Reshaping a minibinder against a TIGR02391 family protein

The starting design was a 72-residue minibinder that lay against its target, a TIGR02391 family protein from Gammaproteobacteria, using its N-terminal loop and its first and third helices. All the complexes described here were modeled, and every binding outcome was a prediction drawn from them, with nothing measured.

Target sequence: MEEFKKLVEITELDKKHQLLSRVTGYVPDLNKTHEALSEVTLNDEVPEHIRGQFNVVKNMGLYCYFFYALAPEVQLKTYTIIESALRLKAENAGIYGQKNRPLMLKKLLTHAVDKGWVTDGGFRHIDNPNSANEWCRSMINVISSLRNSQAHGSSLLVPDFYHHICVCADFLNQLYPKQVRI

Starting binder: MYSFSLATKEEKKEARKRYVKTLRELSKKHGVNFEDYTSEKNFEKKFKNPGPEEHIELSKLWRKVEKELEKE

In silico complex, binder last:
Amino acid sequence: MEEFKKLVEITELDKKHQLLSRVTGYVPDLNKTHEALSEVTLNDEVPEHIRGQFNVVKNMGLYCYFFYALAPEVQLKTYTIIESALRLKAENAGIYGQKNRPLMLKKLLTHAVDKGWVTDGGFRHIDNPNSANEWCRSMINVISSLRNSQAHGSSLLVPDFYHHICVCADFLNQLYPKQVRI
Amino acid sequence: MYSFSLATKEEKKEARKRYVKTLRELSKKHGVNFEDYTSEKNFEKKFKNPGPEEHIELSKLWRKVEKELEKE
């Protein structure tokens, strides 16, 4: 169970990182984290509002050093950002839900994959992307469970904030590819 | 489990090896069944390049490990 931090604890590496380090030998490095996050960028074509939300999630990721339990919140925030971008792109393409209701994230993601807006080949973490888009399809299958996990106090969310921020950037950059200038 | 996307390849390999060792020790000490995750080969095969479903599985596994470590 997570406790409210004492004032003297708020500027130190979170105790949960220390537990994980005992098991894995990996010790987080704040300077390396900041450098890595600084290199995760969005295409200029990404709308300003979505870019602003992405910067919020990068900042949240940085503060996971001090508060390990923030990492699932980063993951959840990335899905919110992706949903906003997917909804905007779908609406600009004339794609709406039944009776003009907004589409849910799972349906939005399904449309994006079916339309080829998002493919496995656009993600830096995927070593051997294939034409079946297995990673994207797997994400469609599990996205509702991932989204709901935090709301019920259980954790199906993966605490690797950097991975999810990179995945978010890769989603956004595929939805808003760079313009080819002539 | 914590996937370590910021870790180097060497750090990731060492982390997986140490994790499997921890699973073996907890299984022996506490009598908890970690299935085939105590096999370094099977753990590596499943979690070296995890997809979204394997990430969920990893998270559940870490919660189980964390619970057992709190008993100590």
């Amino acid at each position: 169970m997570e406790e409210f931090k004492k004032l003297v604890e708020i500027t130190e590496l979170d105790k949960k990182h220390q537990l994980l380090s005992r098991v894995t030998g990996y010790v987080p490095d704040l300077n390396k984290t900041h450098e890595a996050l600084s290199e995760v960028t969005l295409n200029d074509e990404v709308p300003e509002h979505i870019r602003g939300q992405f910067n919020v999630v990068k900042n949240m990721g940085l503060y996971c050093y001090f508060f390990y339990a923030l990492a699932p919140e980063v993951q959840l925030k990335t899905y919110t950002i992706i949903e906003s971008a997917l909804r905007l792109k779908a609406e600009n393409a004339g794609i709406y839900g039944q009776k003009n209701r907004p589409l849910m994230l799972k349906k939005l993601l399904t449309h994006a994959v079916d339309k080829g807006w998002v493919t496995d080949g656009g993600f830096r973490h995927i070593d051997n992307p294939n034409s079946a888009n297995e990673w994207c399809r797997s994400m469609i299958n599990v996205i509702s469970s991932l989204r709901n996990s935090q709301a019920h106090g259980s954790s199906l969310l993966v605490p690797d904030f950097y991975h999810h921020i990179c995945v978010c950037a890769d989603f956004l950059n595929q939805l808003y590819p760079k313009q080819v200038r002539i | 489990m914590y996937s370590f996307s910021l870790a180097t390849k060497e750090e990731k390999k060492e982390a997986r090896k140490r994790y499997v060792k921890t699973l073996r020790e907890l299984s022996k000490k506490h009598g908890v069944n970690f299935e085939d995750y105590t096999s370094e080969k099977n753990f590596e095969k499943k979690f070296k390049n995890p997809g979204p479903e394997e990430h969920i599985e990893l998270s559940k596994l870490w919660r189980k490990v964390e619970k057992e470590l709190e008993k100590e």

The binder's loop ran past target Tyr26 and hydrogen-bonded to target Asp160 and His163. Its first helix rested on target Val23 and Thr24, while its third stretched from target Trp135 and Val142 to a salt bridge with target Lys16. Each trial mutated the parent sequence, meaning the best design up to that point.

Trial 1 changed Phe4 to Ile, Arg18 to Tyr and Pro52 to Val, and the predicted interaction suffered badly. In the loop, Ile4 lost phenylalanine's contacts with target Thr24, Tyr26 and Asp160. Tyr18 spread along target Arg22 to Gly25 from the first helix, while Val52, in the third, left the patch around target Trp135. The whole binder shifted, and no single mutation could be blamed.

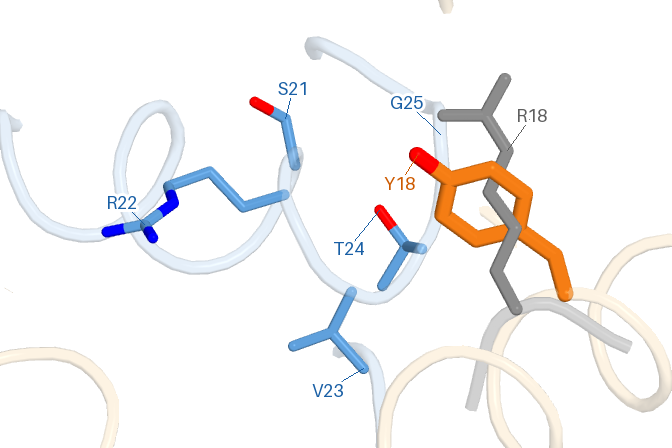
Arg18 to Tyr, with the old side chain in gray, the new one in orange and target Ser21 to Gly25 in blue. Throughout, dashed lines are the polar contacts of just the one model drawn; only those that persist from model to model count as bonds in the text.

In trial 2, the Arg18 to Val variant was predicted to perform worse than the parent sequence. Arginine had lain against target Thr24 and Gly25, whereas valine only grazed that stretch. Despite gains elsewhere, the short, branched side chain probably lacked the reach this position needed.

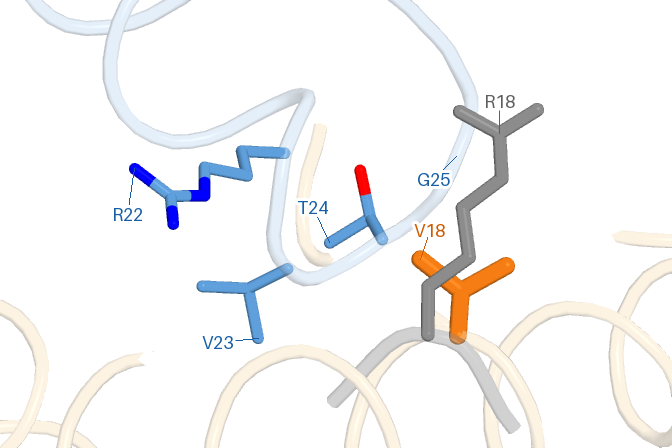
Arg18 to Val beside target Arg22, Val23, Thr24 and Gly25.

With Tyr2 to Trp in trial 3, the modeled association seemed to hold. The larger ring stayed on target Leu20 and exchanged target Tyr26 and Pro159 for Thr24 and Val158, apparently an even trade for the loop. The mutation was not kept.

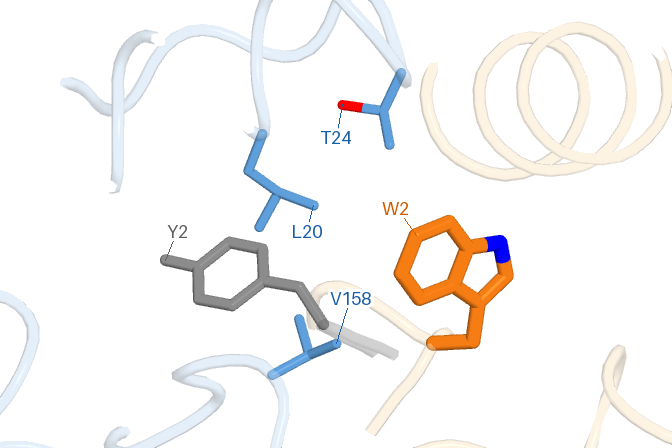
Tyr2 to Trp near target Leu20, Thr24 and Val158, with the old binder overlaid on the new pose.

Trial 4 introduced His55 to Arg, and the binder was now predicted to bind more readily. From the third helix, histidine had simply leaned on target His163. Arginine kept that contact, added a hydrogen bond to it and formed a salt bridge with target Asp160. Its length and positive charge likely suited this acidic spot, and Arg55 joined the parent sequence.

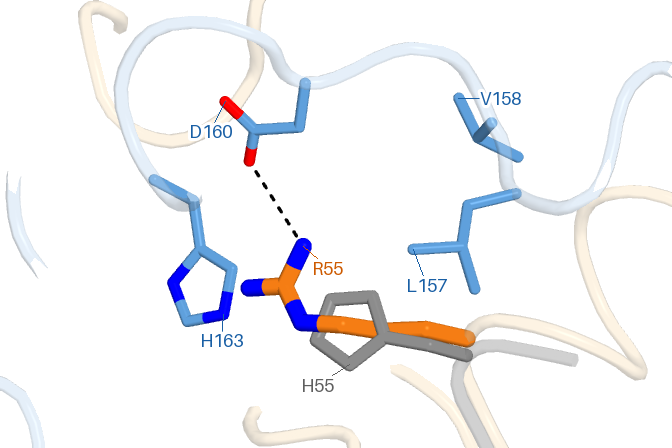
His55 to Arg beside target Val158, Asp160 and His163.

Trial 5 paired Ser5 to Tyr with Pro52 to Met, and predicted binding was far looser. Binder Ser5 had hydrogen-bonded to target Asp160 and the backbone of His163, while Pro52 had sat against target Trp135 and Met139. The variant could not be placed reliably, so its contacts were unknown. A bulky ring may have disrupted serine's polar network, but neither mutation was tested alone.

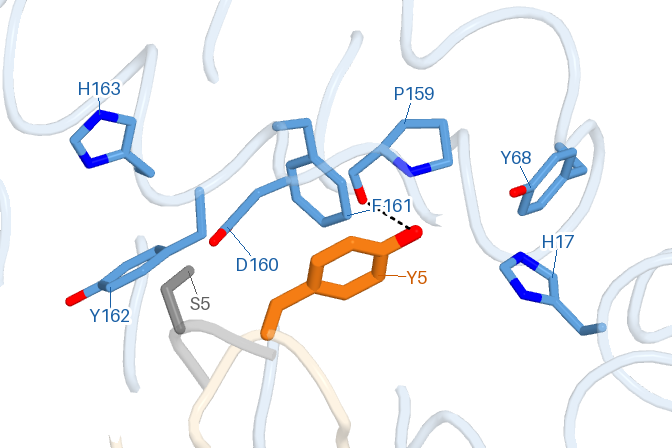
Ser5 to Tyr with target Asp160, Phe161, Tyr162 and His163.

In trial 6, Tyr2 to Pro, Ser3 to Tyr and Phe4 to Met left the predicted interaction essentially unaffected. Pro2 gave up target Leu20 and Tyr26, but Tyr3 picked up the former and Met4 the latter. The loop seemed to cover similar ground with different residues, and the parent sequence stood.

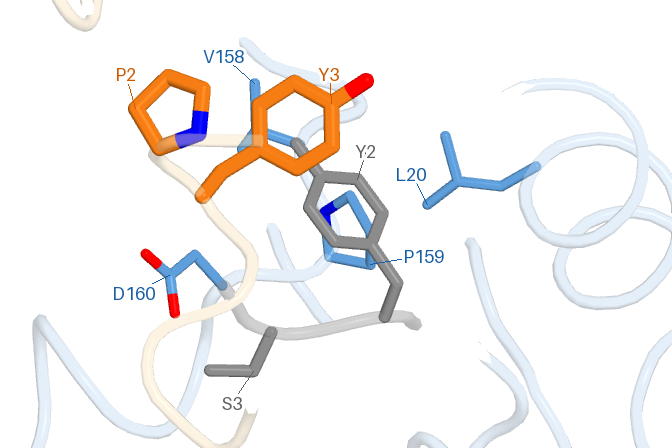
Tyr2 to Pro and Ser3 to Tyr near target Leu20 and Asp160, with the old binder overlaid on the new pose.

Trial 7, Ser3 to Tyr with Ile56 to Val, performed on par with the parent sequence in the predictions. Where serine had made only glancing contact, Tyr3 hydrogen-bonded to target His17 and met Leu20, Tyr26 and Pro28. Val56, in the third helix, stayed on target Val142. The contacts did not explain why this brought no gain, and neither mutation was kept.

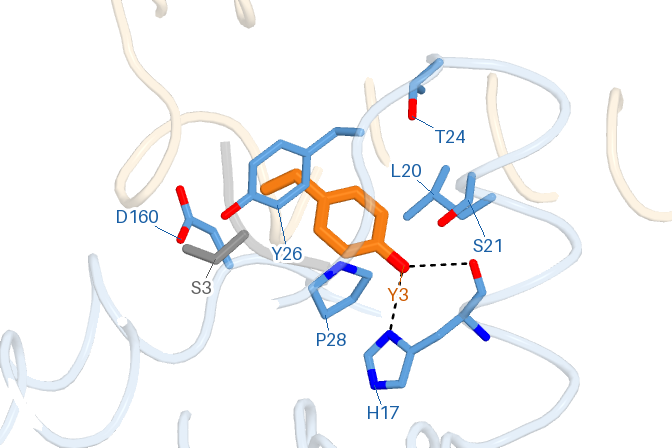
Ser3 to Tyr among target His17, Leu20, Tyr26 and Pro28.

With Met1 to Ser, Tyr2 to Ile and Pro52 to Phe in trial 8, the computed association appeared unchanged. Ser1 gained a backbone hydrogen bond to target Tyr68, Ile2 lost tyrosine's hold on target Leu20 and Tyr26, and Phe52 covered the same patch as proline. Gains and losses may have canceled, and the set was dropped.

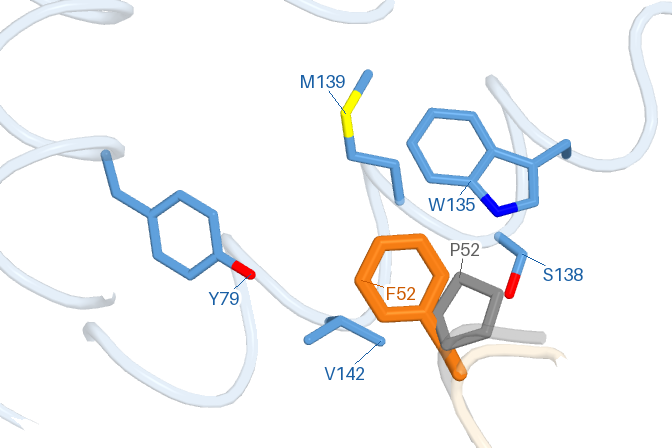
Pro52 to Phe against target Trp135, Ser138, Met139 and Val142.

Trial 9 changed Glu66 to Met, and the binder was expected to bind as before. This third-helix position traded a salt bridge with target Lys16 for nonpolar contact with target Leu19. Either seemed to serve, and glutamate stayed.

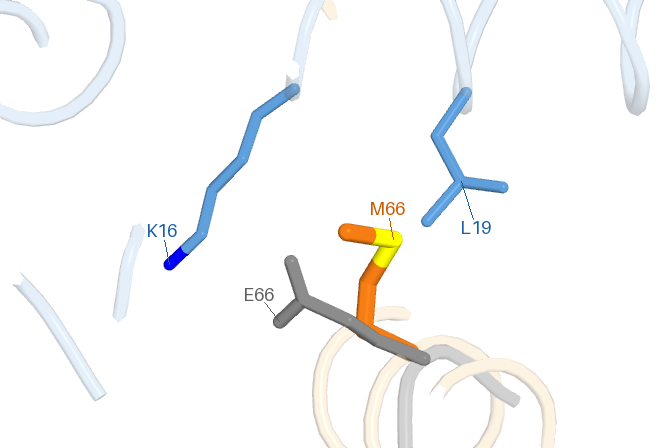
Glu66 to Met beside target Lys16 and Leu19.

For Ala15 to Gly, Tyr19 to Asp and Glu53 to Leu in trial 10, the prediction was much looser binding. Leu53 settled on target Val142, but Gly15 and Asp19 lost their predecessors' contacts around target Val23 and Thr24, and binder Ala7 and Glu11 came off target Tyr26. Glycine and aspartate both favor helices poorly, so a weakened first helix was one plausible cause.

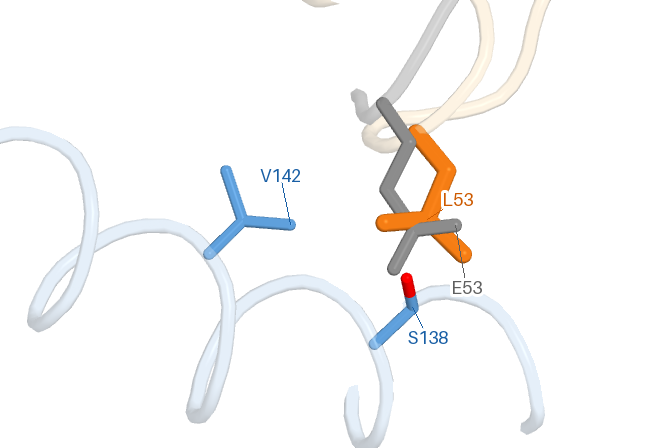
Glu53 to Leu near target Ser138 and Val142.

Trial 11 combined Phe4 to Tyr, Ala7 to Leu and Arg55 to Lys, and the modeled interaction suffered. Both loop positions kept their earlier contacts. Lys55 still hydrogen-bonded to target His163 but lacked the salt bridge to target Asp160. That hinted that arginine's forked tip mattered beyond its charge, although the accompanying mutations left this uncertain.

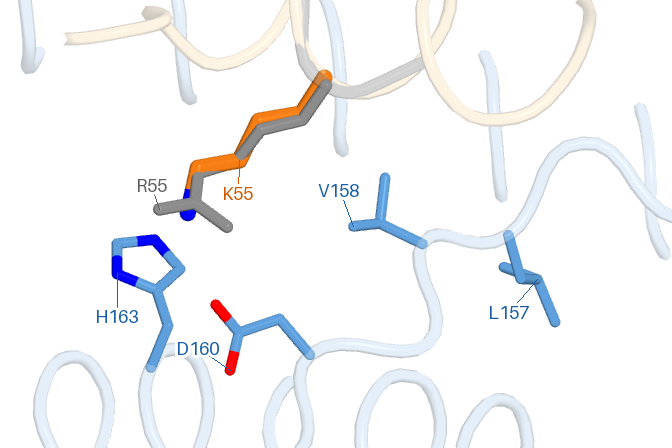
Arg55 to Lys beside target Val158, Asp160 and His163.

In trial 12, the Arg63 to Leu variant was predicted to match the parent sequence and was not kept. Arginine had reached from the third helix to target Ser155, and leucine found no lasting partner, suggesting that this contact contributed little.

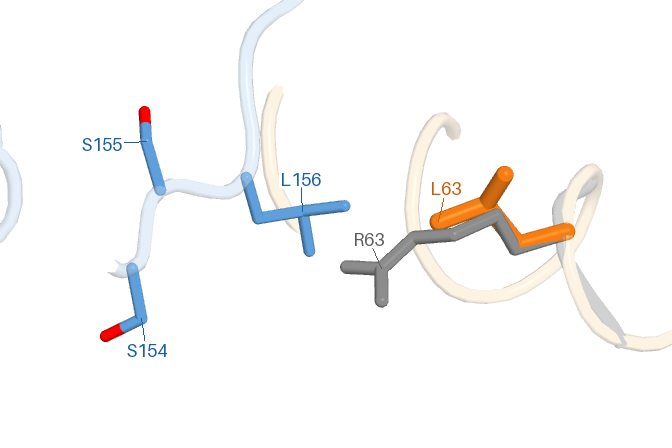
Arg63 to Leu near target Ser154, Ser155 and Leu156.

With Ser3 to Tyr and Ala7 to Met in trial 13, the predicted association seemed to improve. Tyr3 nestled among target His17, Tyr26, Pro28 and Phe161, a ring-rich surface suited to an aromatic side chain. Met7 lay on target Tyr26 as alanine had, and binder Tyr19 gained a backbone hydrogen bond with target Val23. Earlier variants carrying Tyr3 had been neutral, so the benefit may have depended on the pairing. Both mutations were carried forward.

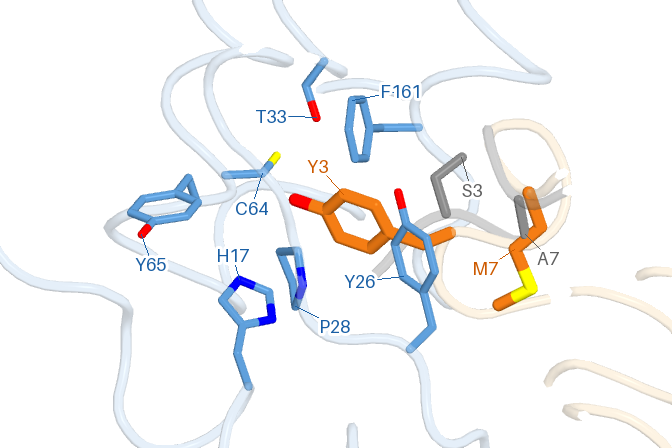
Ser3 to Tyr and Ala7 to Met with target His17, Tyr26, Pro28 and Phe161.

Trial 14 brought Leu6 to Ala, Ala15 to Arg and Gly51 to Ser, and the binder was now predicted to bind less readily. Ala6 kept target Tyr162 but lost Thr33, Arg15 met target Tyr26 in place of Thr24, and Ser51 lost a faint loop contact with target Trp135. Binder Ser5 also lost hydrogen bonds to target Asp160 and His163, suggesting a less secure N-terminal loop.

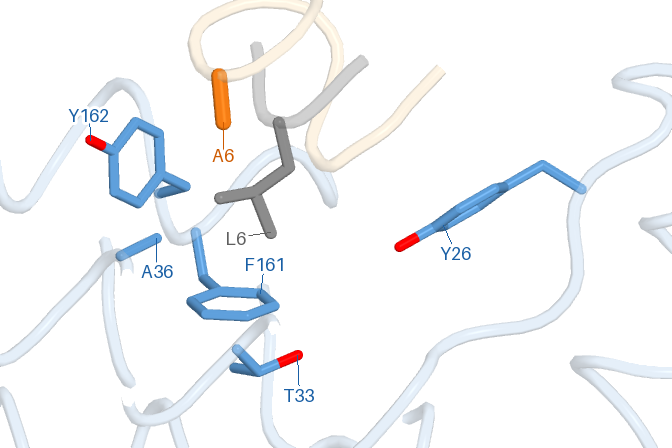
Leu6 to Ala near target Thr33, Phe161 and Tyr162.

Trial 15 tried Glu66 to Met on the updated parent sequence, and predicted binding was about as tight as without it. Methionine gave up the salt bridge to target Lys16 and a hydrogen bond to target Tyr68, lying against target Leu19 and Tyr68 instead. Nonpolar contact again seemed to compensate, and glutamate remained.

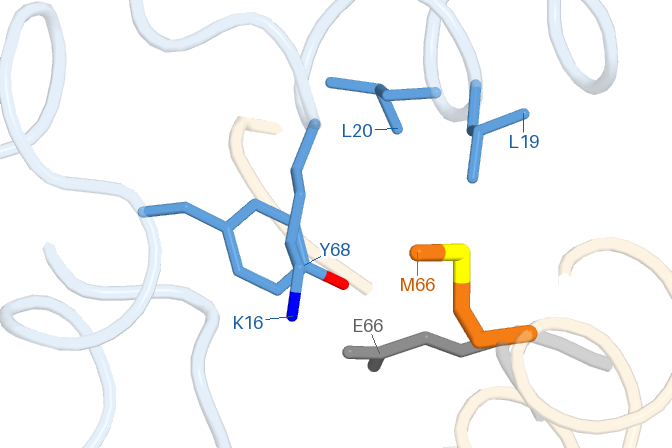
Glu66 to Met among target Lys16, Leu19, Leu20 and Tyr68.

In trial 16, Ile56 to Val alone left the computed interaction unaffected. The shorter side chain kept target Val142 and lost target Leu146, a contact that appeared dispensable. Isoleucine was retained.

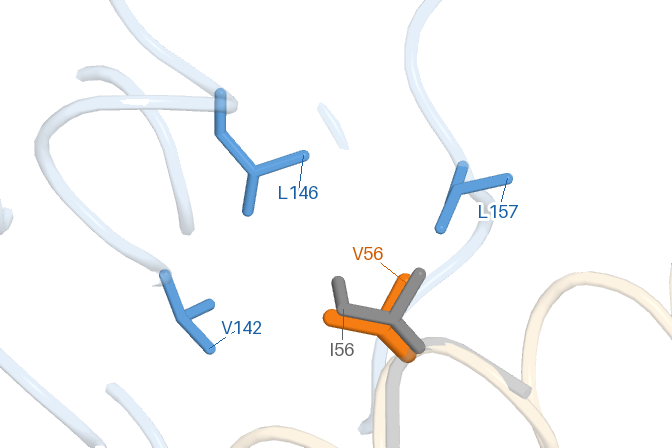
Ile56 to Val beside target Val142, Leu146 and Leu157.

Trial 17 combined Tyr2 to Pro, Phe4 to Met and Lys67 to Arg, and was predicted to outperform the parent sequence. Pro2 sat on target Tyr68 and Pro159, giving up tyrosine's contacts with target His17, Leu20 and Pro28. Binder Tyr3 took up target Leu20 and hydrogen-bonded to the backbone of target Tyr65. Met4 exchanged contact with target Thr24 for a backbone hydrogen bond to target Asp160, while position 67, in the third helix, had no steady partner before or after. Proline may have made room for Tyr3, but no mutation was isolated. All three were kept.

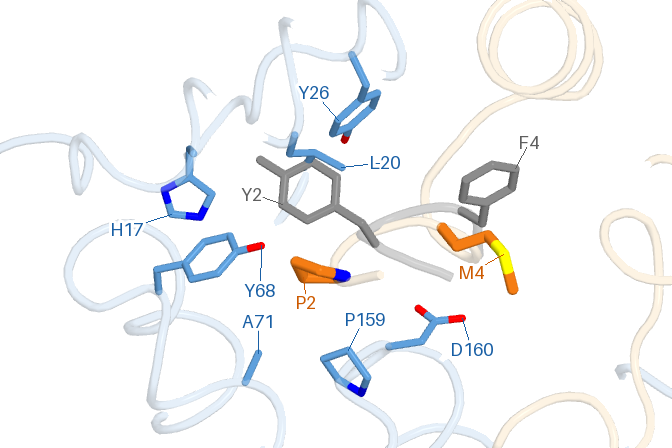
Tyr2 to Pro and Phe4 to Met near target Leu20, Tyr68, Pro159 and Asp160.

That variant was the best overall, with a confidently modeled interface and far better predicted binding than the start. It carried Pro2, Tyr3, Met4, Met7, Arg55 and Arg67.

Final binder: MPYMSLMTKEEKKEARKRYVKTLRELSKKHGVNFEDYTSEKNFEKKFKNPGPEERIELSKLWRKVERELEKE

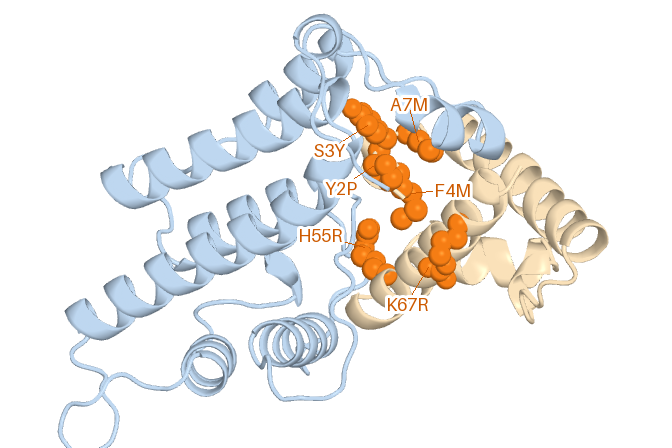
The final complex, with the target in pale blue, the binder in pale orange and side chains that differ from the start as orange spheres.

Against this target, the predictions favored a binder that engaged target Asp160 and His163 from both the loop and the third helix, with a small hydrogen-bonding serine at binder position 5 and arginine at 55. Arg55 was the only gain traced to a single mutation. They also favored an aromatic Tyr3 together with Met7 around target Tyr26, and Pro2 and Met4 in a design that included Met7 and Arg67. The best design kept a long side chain at 18, Leu6 on target Thr33 and Tyr162, and a small Ala15 and aromatic Tyr19 along target Val23 and Thr24.

Binder positions 56, 63 and 66 tolerated the substitutions tried. The clearest thing to avoid was shortening Arg18 to valine. With less certainty, since these came in combinations, the predictions also disfavored a bulky ring at 5, alanine at 6, glycine or arginine at 15, aspartate at 19, valine or methionine at 52, and lysine at 55.